# Editing a nanobody against SdhE

An arginine on a helix near the C-terminus of the bacterial FAD assembly factor SdhE gave the binding site a long, positively charged side chain, alongside a histidine and a leucine. All structures and binding effects described here were predicted by computation, and none is an experimental finding.

Target sequence: MPQPETSERRKRLLHRSRYRGCLEADILLGRFAAAHLPAFDDRLLDQFEALLEEPDVDILAWVTGRLPVPARHDNDVMHLLRRFRPAG

Starting nanobody: EVQLVESGGGLVQAGGSLGLSCSASGLTSDIILMGWYRQAPGKQREFVARILDTGSTGYADTVKGRFTISRDNAKNTVYLQMNSLKPEDTAVYYCSSIGSYGGGYWGQGTLVTVSS

In silico complex, binder last:
């Protein structure tokens, strides 16, 4: 029986978020994904997957406001991510 | 902690309408997203609708045009207006929330039954 694509997709995205090879990005994106992925619809999953294709340095710069967010990522996932406060 | 309580479920004829509400209590100042999911017997829980603190909404394709989510931030309450109901909409409907520190919460659910 095939498993739901969304469940396997969430597992892959969580893994991609936790193991990027940059400590700051691993913490931010990994904790964000753990908290939010269970509640994402397909549209938010698409937005998040597209964001994860970007270099960590760019993602971090957009999230912190050091660089303007490009139009292709000016979306609900970026809003949620900029509001996210990993425990610390 | 956040506690979520759904209300408004019941029996309704196909083609009818029903409004659900979900009240949040506890540490509600952090809530950035609230939403609705549903689970029909023998099926996986599926996304229905969500609303961000900005008012941005999203809907499953199966409910677009028939369901409307709204939020009263002052009361920490989310509403789901369901119109043109179909027997396929029969499910337990669950309210959900996510806070800025990543805490996610679920209500106990409210049953909606749509008879033909």
């Amino acid at each position: 029986m095939p498993q739901p694509e969304t469940s396997e997709r969430r597992k892959r995205l969580l893994h991609r978020s936790r193991y990027r090879g940059c400590l700051e990005a691993d913490i931010l994106l990994g904790r964000f994904a753990a908290a939010h992925l269970p509640a994402f619809d397909d549209r938010l999953l698409d937005q998040f997957e597209a964001l994860l294709e970007e270099p960590d340095v760019d993602i971090l710069a957009w999230v912190t406001g050091r660089l303007p967010v490009p139009a292709r990522h000016d979306n609900d996932v970026m809003h949620l991510l900029r509001r996210f406060r990993p425990a610390g | 902690e956040v506690q979520l309580v759904e209300s408004g479920g019941g029996l309704v004829q196909a083609g009818g309408s029903l409004g659900l509400s979900c009240s949040a209590s506890g540490l509600t100042s952090d809530i950035i997203l609230m939403g609705w999911y549903r689970q029909a017997p023998g099926k996986q829980r599926e996304f229905v609708a969500r609303i961000l603190d900005t008012g941005s909404t999203g809907y499953a394709d199966t409910v677009k045009g028939r369901f409307t989510i709204s939020r009263d931030n002052a009361k920490n309450t989310v509403y789901l207006q369901m119109n043109s109901l179909k027997p396929e909409d029969t499910a337990v409907y669950y309210c959900s929330s996510i806070g800025s520190y990543g805490g996610g919460y679920w209500g106990q659910g409210t049953l909606v039954t749509v008879s033909s």

Residues are numbered sequentially along each chain, not by an antibody scheme, making that arginine target Arg83. Each round edited the best nanobody so far, called the incumbent, and was compared with it.

## Round 1: Arg50Tyr

Arg50Tyr reduced predicted binding. In the binder's CDR2, Arg50 had formed a salt bridge with target Asp76 and rested against target Leu44, despite lying near the like charge of target Arg43. The variant could not be placed reliably, perhaps because neutral tyrosine cannot pair with an acid as arginine does.

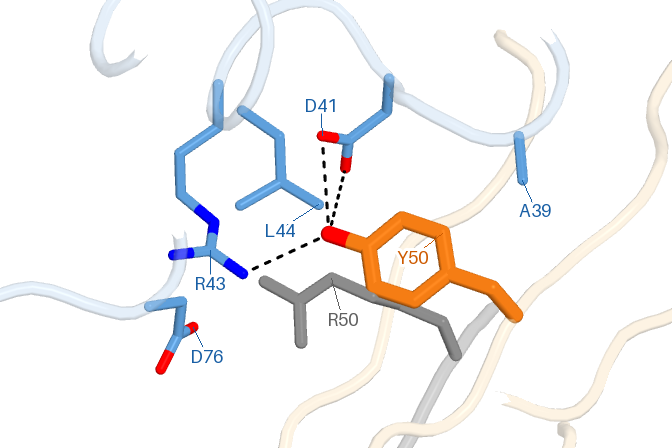
Arg50Tyr near target Arg43, Leu44 and Asp76, with the old side chain gray, the new one orange and target residues blue. Each close-up shows one of several predicted models, with close polar atoms joined by dashes; some don't hold up in repeat predictions, and the text doesn't count them.

## Round 2: Leu52Tyr and Ile98Thr

Leu52Tyr with Ile98Thr left predicted binding unchanged, so the incumbent stayed. Binder Leu52 had lain against target Asp76 and Leu80; tyrosine hydrogen-bonded to that aspartate and touched target His79. In CDR3, position 98 exchanged target His36 and Ala39 for Leu80. The pose shifted and binder Tyr37 lost its hydrogen bond to the target Ala39 backbone, so gains and losses may have cancelled.

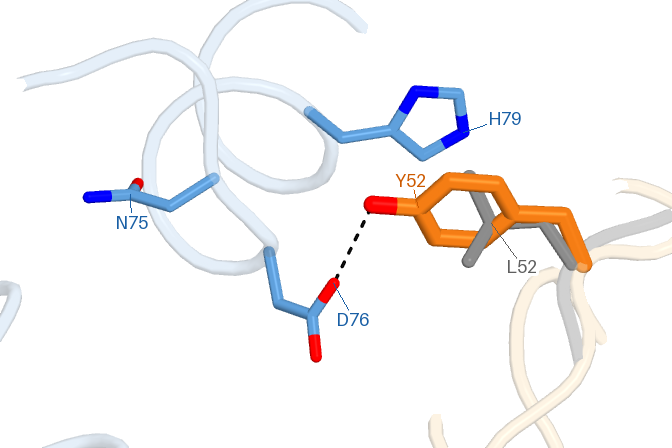
Leu52Tyr near target Asp76 and His79, with the old binder laid onto the new pose.

## Round 3: Asp53Ile

Asp53Ile underperformed in silico. The CDR2 aspartate had made a hydrogen bond to target His79 and a salt bridge with target Arg83. Isoleucine can supply neither, which probably explains why no dependable pose emerged.

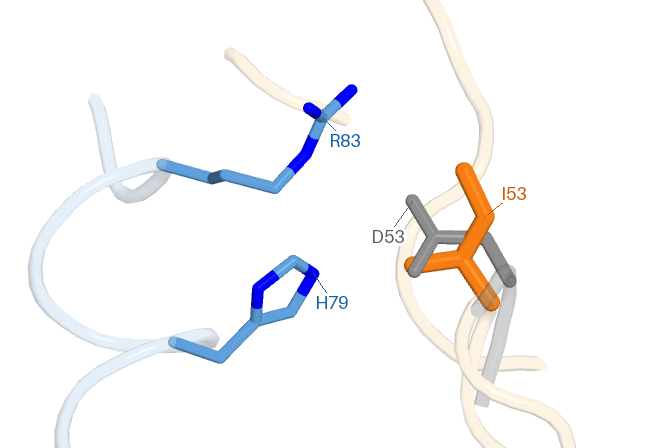
Asp53Ile beside target His79 and Arg83.

## Round 4: Arg50Glu and Ile98His

Predicted binding was reduced by Arg50Glu with Ile98His, and the pose became uncertain. Glutamate reversed the charge facing target Asp76, plausibly causing repulsion, while histidine replaced a nonpolar contact with target His36 and Ala39. Either edit could have been responsible.

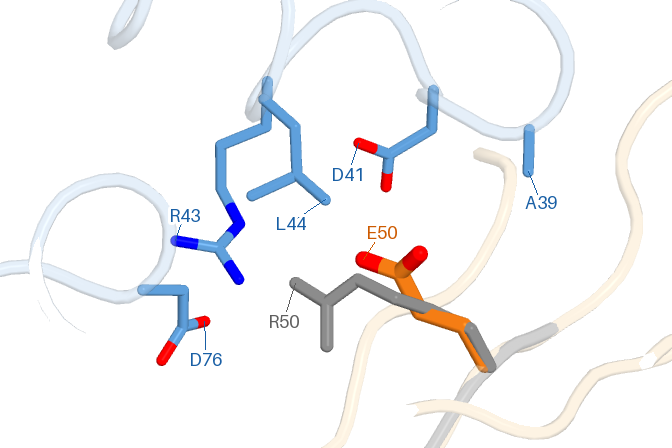
Arg50Glu, laid onto the earlier pose, near target Asp41, Arg43 and Asp76.

## Round 5: Thr54Lys and Ile98Leu

Thr54Lys with Ile98Leu underperformed the incumbent in silico. A long, positive side chain replaced the CDR2 threonine that had touched target His79, and leucine altered the branching beside target His36 and Ala39. The variant had no reliable pose, and the two effects could not be separated.

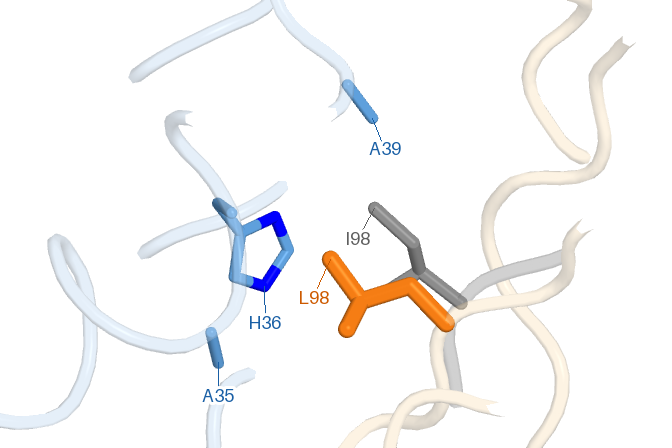
Ile98Leu beside target Ala35, His36 and Ala39.

## Round 6: Tyr101Phe

After Tyr101Phe, predicted binding was about the same, and the edit was not retained. The CDR3 tyrosine had leaned on target Arg85. Phenylalanine keeps the ring, suggesting that the hydroxyl mattered little, although its placement was too uncertain to confirm the contact.

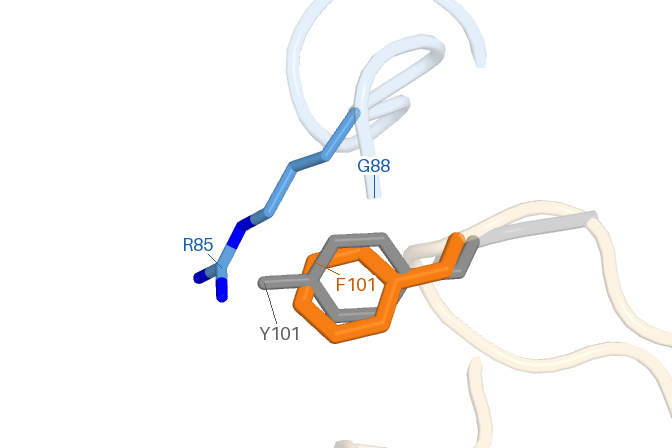
Tyr101Phe beside target Arg85 and Gly88.

## Round 7: Arg50Tyr and Ser56Glu

Combining Arg50Tyr and Ser56Glu reduced predicted binding. Both original CDR2 residues had engaged target Asp76, arginine by a salt bridge and serine by a hydrogen bond. No clear pose resulted. Glutamate might repel that acid, but Arg50Tyr had already underperformed alone.

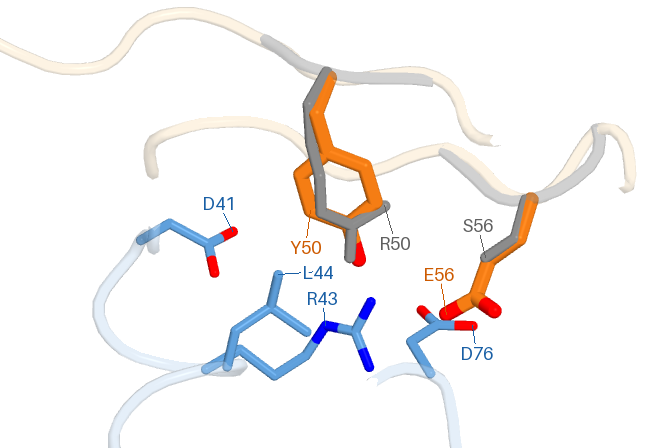
Arg50Tyr and Ser56Glu, laid onto the earlier pose, near target Leu44 and Asp76.

## Round 8: Asp53Asn

With Asp53Asn, predicted binding was reduced, and the complex was not modelled with confidence. Asparagine is close to aspartate in size and could still hydrogen-bond to target His79, but cannot form a salt bridge with target Arg83. The charge itself therefore seemed important.

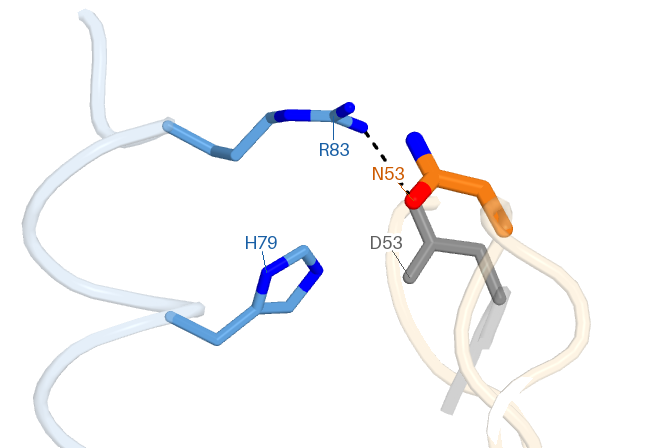
Asp53Asn beside target His79 and Arg83.

## Round 9: Leu52Thr and Asp53Pro

The pair Leu52Thr and Asp53Pro underperformed in silico, leaving no trustworthy pose. Threonine offered less nonpolar surface for target Leu80. Proline removed the acid that had engaged target His79 and Arg83, and may also have distorted CDR2.

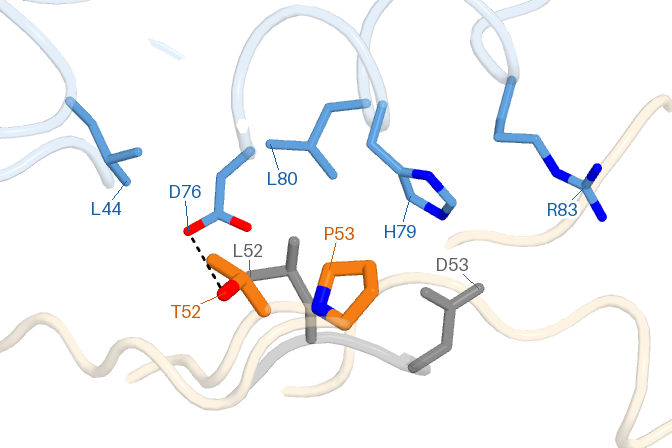
Leu52Thr and Asp53Pro near target Asp76, His79, Leu80 and Arg83.

## Round 10: Ile32Glu and Arg50Ala

Ile32Glu with Arg50Ala reduced predicted binding. In CDR1, Ile32 had rested on target Leu80 and Arg83; glutamate might suit the arginine but hardly the leucine. Alanine removed the binder charge paired with target Asp76. The new contacts could not be established.

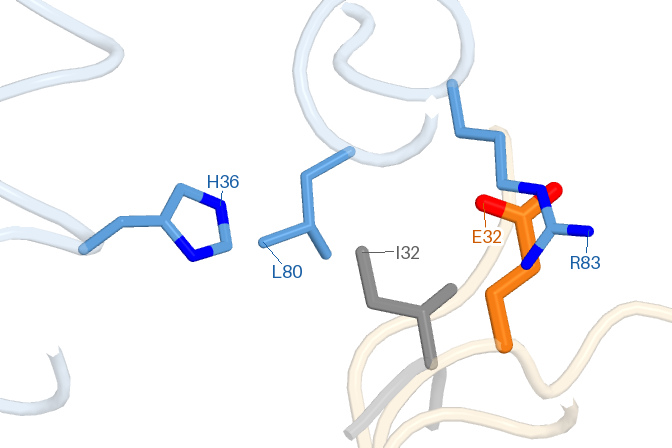
Ile32Glu beside target His36, Leu80 and Arg83.

## Round 11: Ile32Phe and Arg50Phe

Together, Ile32Phe and Arg50Phe underperformed in silico and gave no settled pose. The first ring may have crowded target Leu80 and Arg83, while the second could not replace the salt bridge to target Asp76.

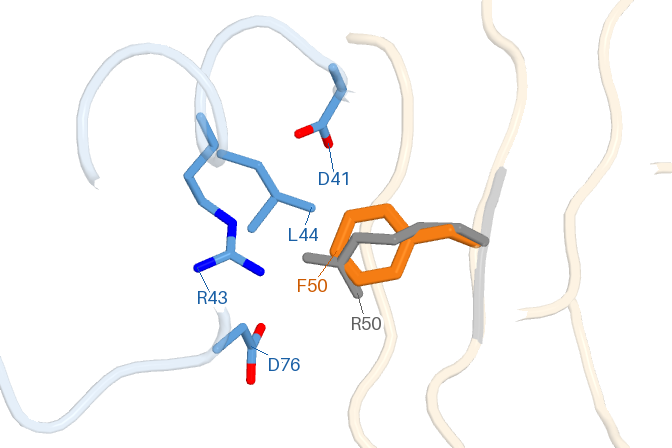
Arg50Phe, laid onto the earlier pose, near target Asp41, Leu44 and Asp76.

## Round 12: Leu33Val

Leu33Val greatly improved predicted binding, and the variant became the incumbent. The CDR1 leucine had made no consistent target contact. Valine only grazed target His36 and Leu80, while binder Ile32 lost its contact with the latter. These small changes did not explain so large a gain; the shorter, branched side chain may have helped the loop settle.

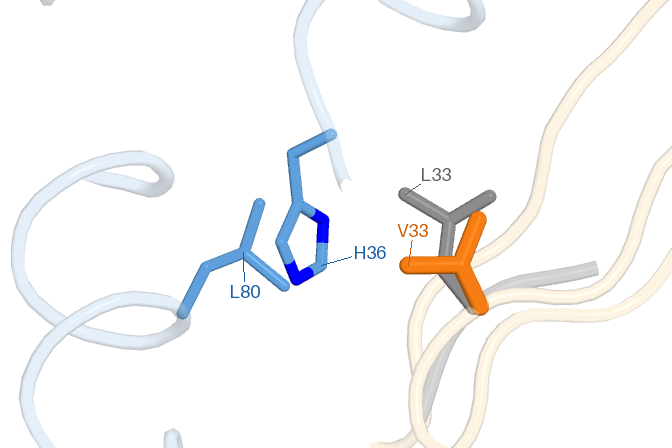
Leu33Val beside target His36 and Leu80.

## Round 13: Val33Ile

Val33Ile underperformed the new incumbent in silico. Isoleucine brushed target Leu44 instead of His36 and Leu80. Binder Ile32 regained target Leu80, and binder Arg50 gained a salt bridge with target Asp76 relative to the incumbent, so the contacts did not account for the decline. Since valine surpassed both leucine and isoleucine, space here was probably limited.

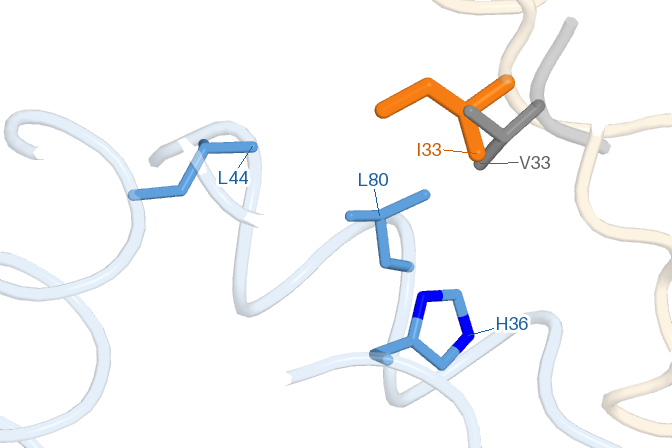
Val33Ile beside target His36, Leu44 and Leu80.

## Round 14: Leu52Val and Ser100Asp

Leu52Val with Ser100Asp sharply reduced predicted binding, and no reliable pose remained. Valine may have been too short to reach target Asp76 and Leu80 as leucine had. In CDR3, Ser100 had shared a backbone-to-backbone hydrogen bond with target Arg85, which aspartate could have disturbed indirectly. Neither edit was tested alone.

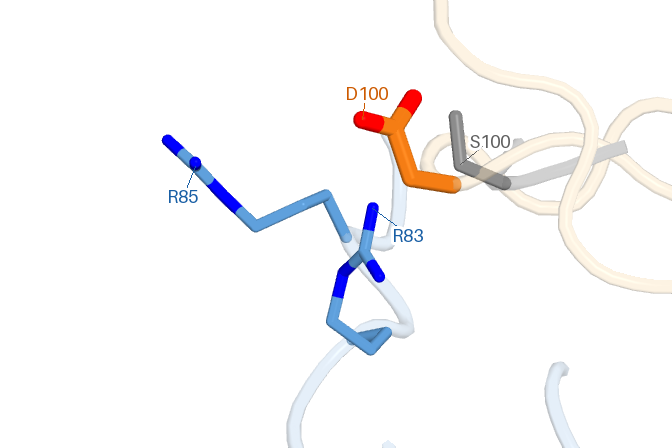
Ser100Asp beside target Arg83 and Arg85.

## Round 15: Leu52Arg

Leu52Arg underperformed in silico by a wide margin. Leucine had fitted against target Asp76 and Leu80, whereas the arginine variant could not be positioned with confidence. Despite the nearby acid, a long, charged side chain apparently suited this partly nonpolar spot poorly.

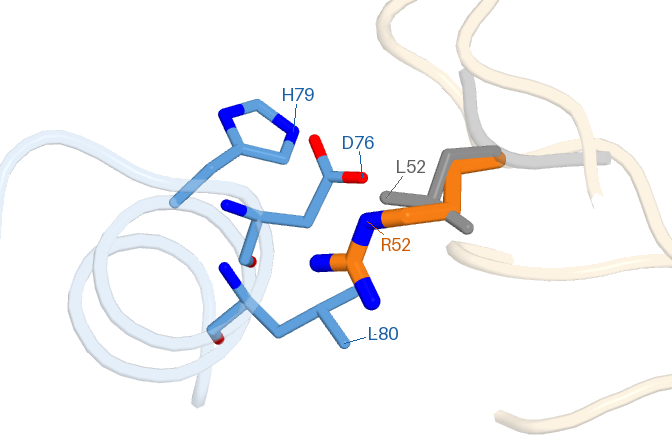
Leu52Arg, laid onto the earlier pose, near target Asp76, His79 and Leu80.

## Round 16: Asp53Ile

Asp53Ile, now made alongside binder Val33, greatly reduced predicted binding. The acid that engaged target His79 and Arg83 was again removed, and the pose was again uncertain. The gain at binder position 33 evidently could not compensate.

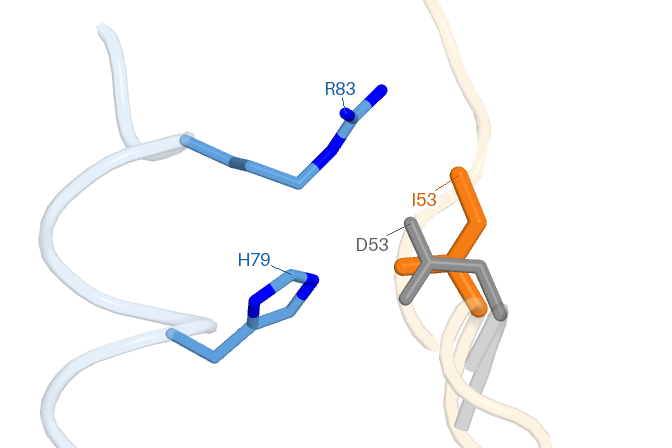
Asp53Ile with target His79 and Arg83.

## Round 17: Ile32Thr and Ser100Asn

Ile32Thr with Ser100Asn outperformed the incumbent in silico, and both edits were carried forward. Threonine kept the contact with target Arg83, and asparagine kept the backbone hydrogen bond with target Arg85. Binder Phe47 and Ile98 gained contacts with target Ala39 and Ala35, respectively, while binder Asp30 lost a salt bridge with target Arg83. A subtle repacking may have helped, but neither edit could be credited alone.

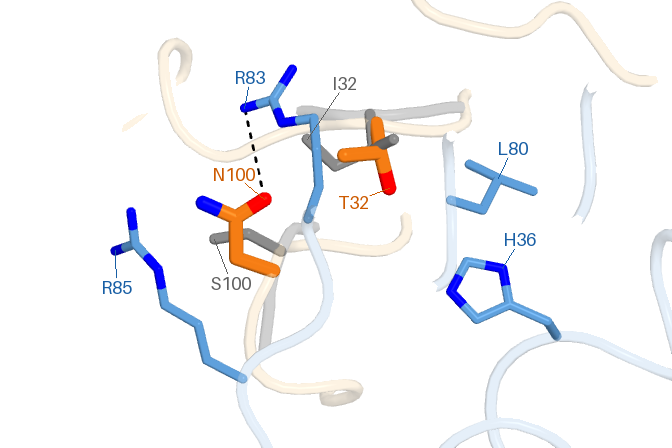
Ile32Thr and Ser100Asn near target His36, Leu80, Arg83 and Arg85.

## Round 18: Gly104Ser

Gly104Ser left predicted binding essentially unchanged and was not kept. The CDR3 glycine had lacked a steady target contact, and serine only skimmed target Ala35. Binder Arg50 lost a hydrogen bond to the target Ala39 backbone, with little apparent net effect.

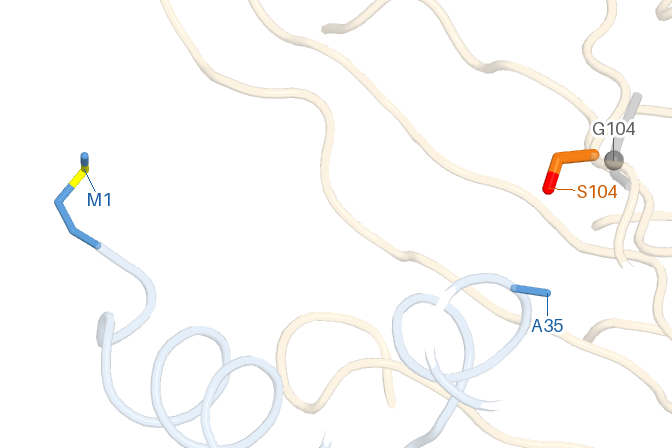
Gly104Ser near target Met1 and Ala35.

## Round 19: Gly99Asp

Gly99Asp improved predicted binding and was retained. Neither residue at this CDR3 position contacted the target consistently. Binder Asp30 recovered its salt bridge with target Arg83, and binder Phe47 moved from target Ala39 to Asp41. Binder Arg50 lost its hydrogen bond to target Ala39, and binder Ile98 its contact with target Ala35. The benefit was presumably indirect, perhaps from restricting a flexible loop.

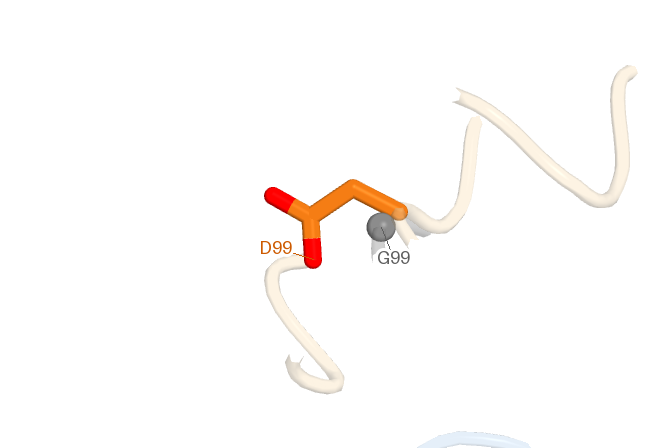
Gly99Asp, with no target residue close enough to be drawn.

## Ile32Thr, Leu33Val, Gly99Asp and Ser100Asn combined

The best design carried these four edits and far outperformed the starting nanobody in silico, with a confidently predicted interface.

Final nanobody: EVQLVESGGGLVQAGGSLGLSCSASGLTSDITVMGWYRQAPGKQREFVARILDTGSTGYADTVKGRFTISRDNAKNTVYLQMNSLKPEDTAVYYCSSIDNYGGGYWGQGTLVTVSS

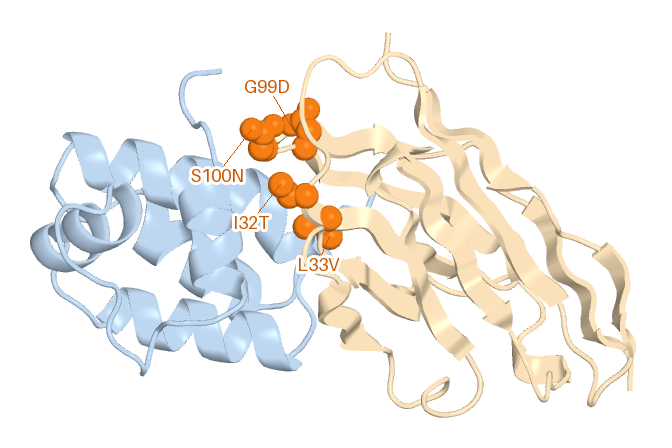
The final complex, with the target pale blue, the binder pale orange and side chains differing from the start as orange spheres.

The predictions favored a binder anchored by CDR2 on the helix bearing target Asp76, His79, Leu80 and Arg83. Binder position 53 called for aspartate to engage the histidine and arginine. Position 52 suited leucine, although tyrosine was tolerated alongside Ile98Thr. Position 50 favored arginine, which in the final model paired with target Asp41 and rested on target Leu44. The small, polar binder residues Thr54 and Ser56 met target His79 and Asp76.

In CDR1, the predictions favored compact valine at position 33, finally seated against target Leu80, with binder Asp30 and Thr32 meeting target Arg83. In CDR3, they favored aspartate over glycine at 99 and accepted either aromatic ring tried at 101. Binder Ile98 lay against target His36, and the backbone of binder Asn100 bonded to target Arg85.

The models disfavored removing the charge at binder position 53 or 50, placing arginine at 52, and using leucine or isoleucine at 33. Shortening binder residue 52 also looked unfavorable, though that evidence came only from paired edits.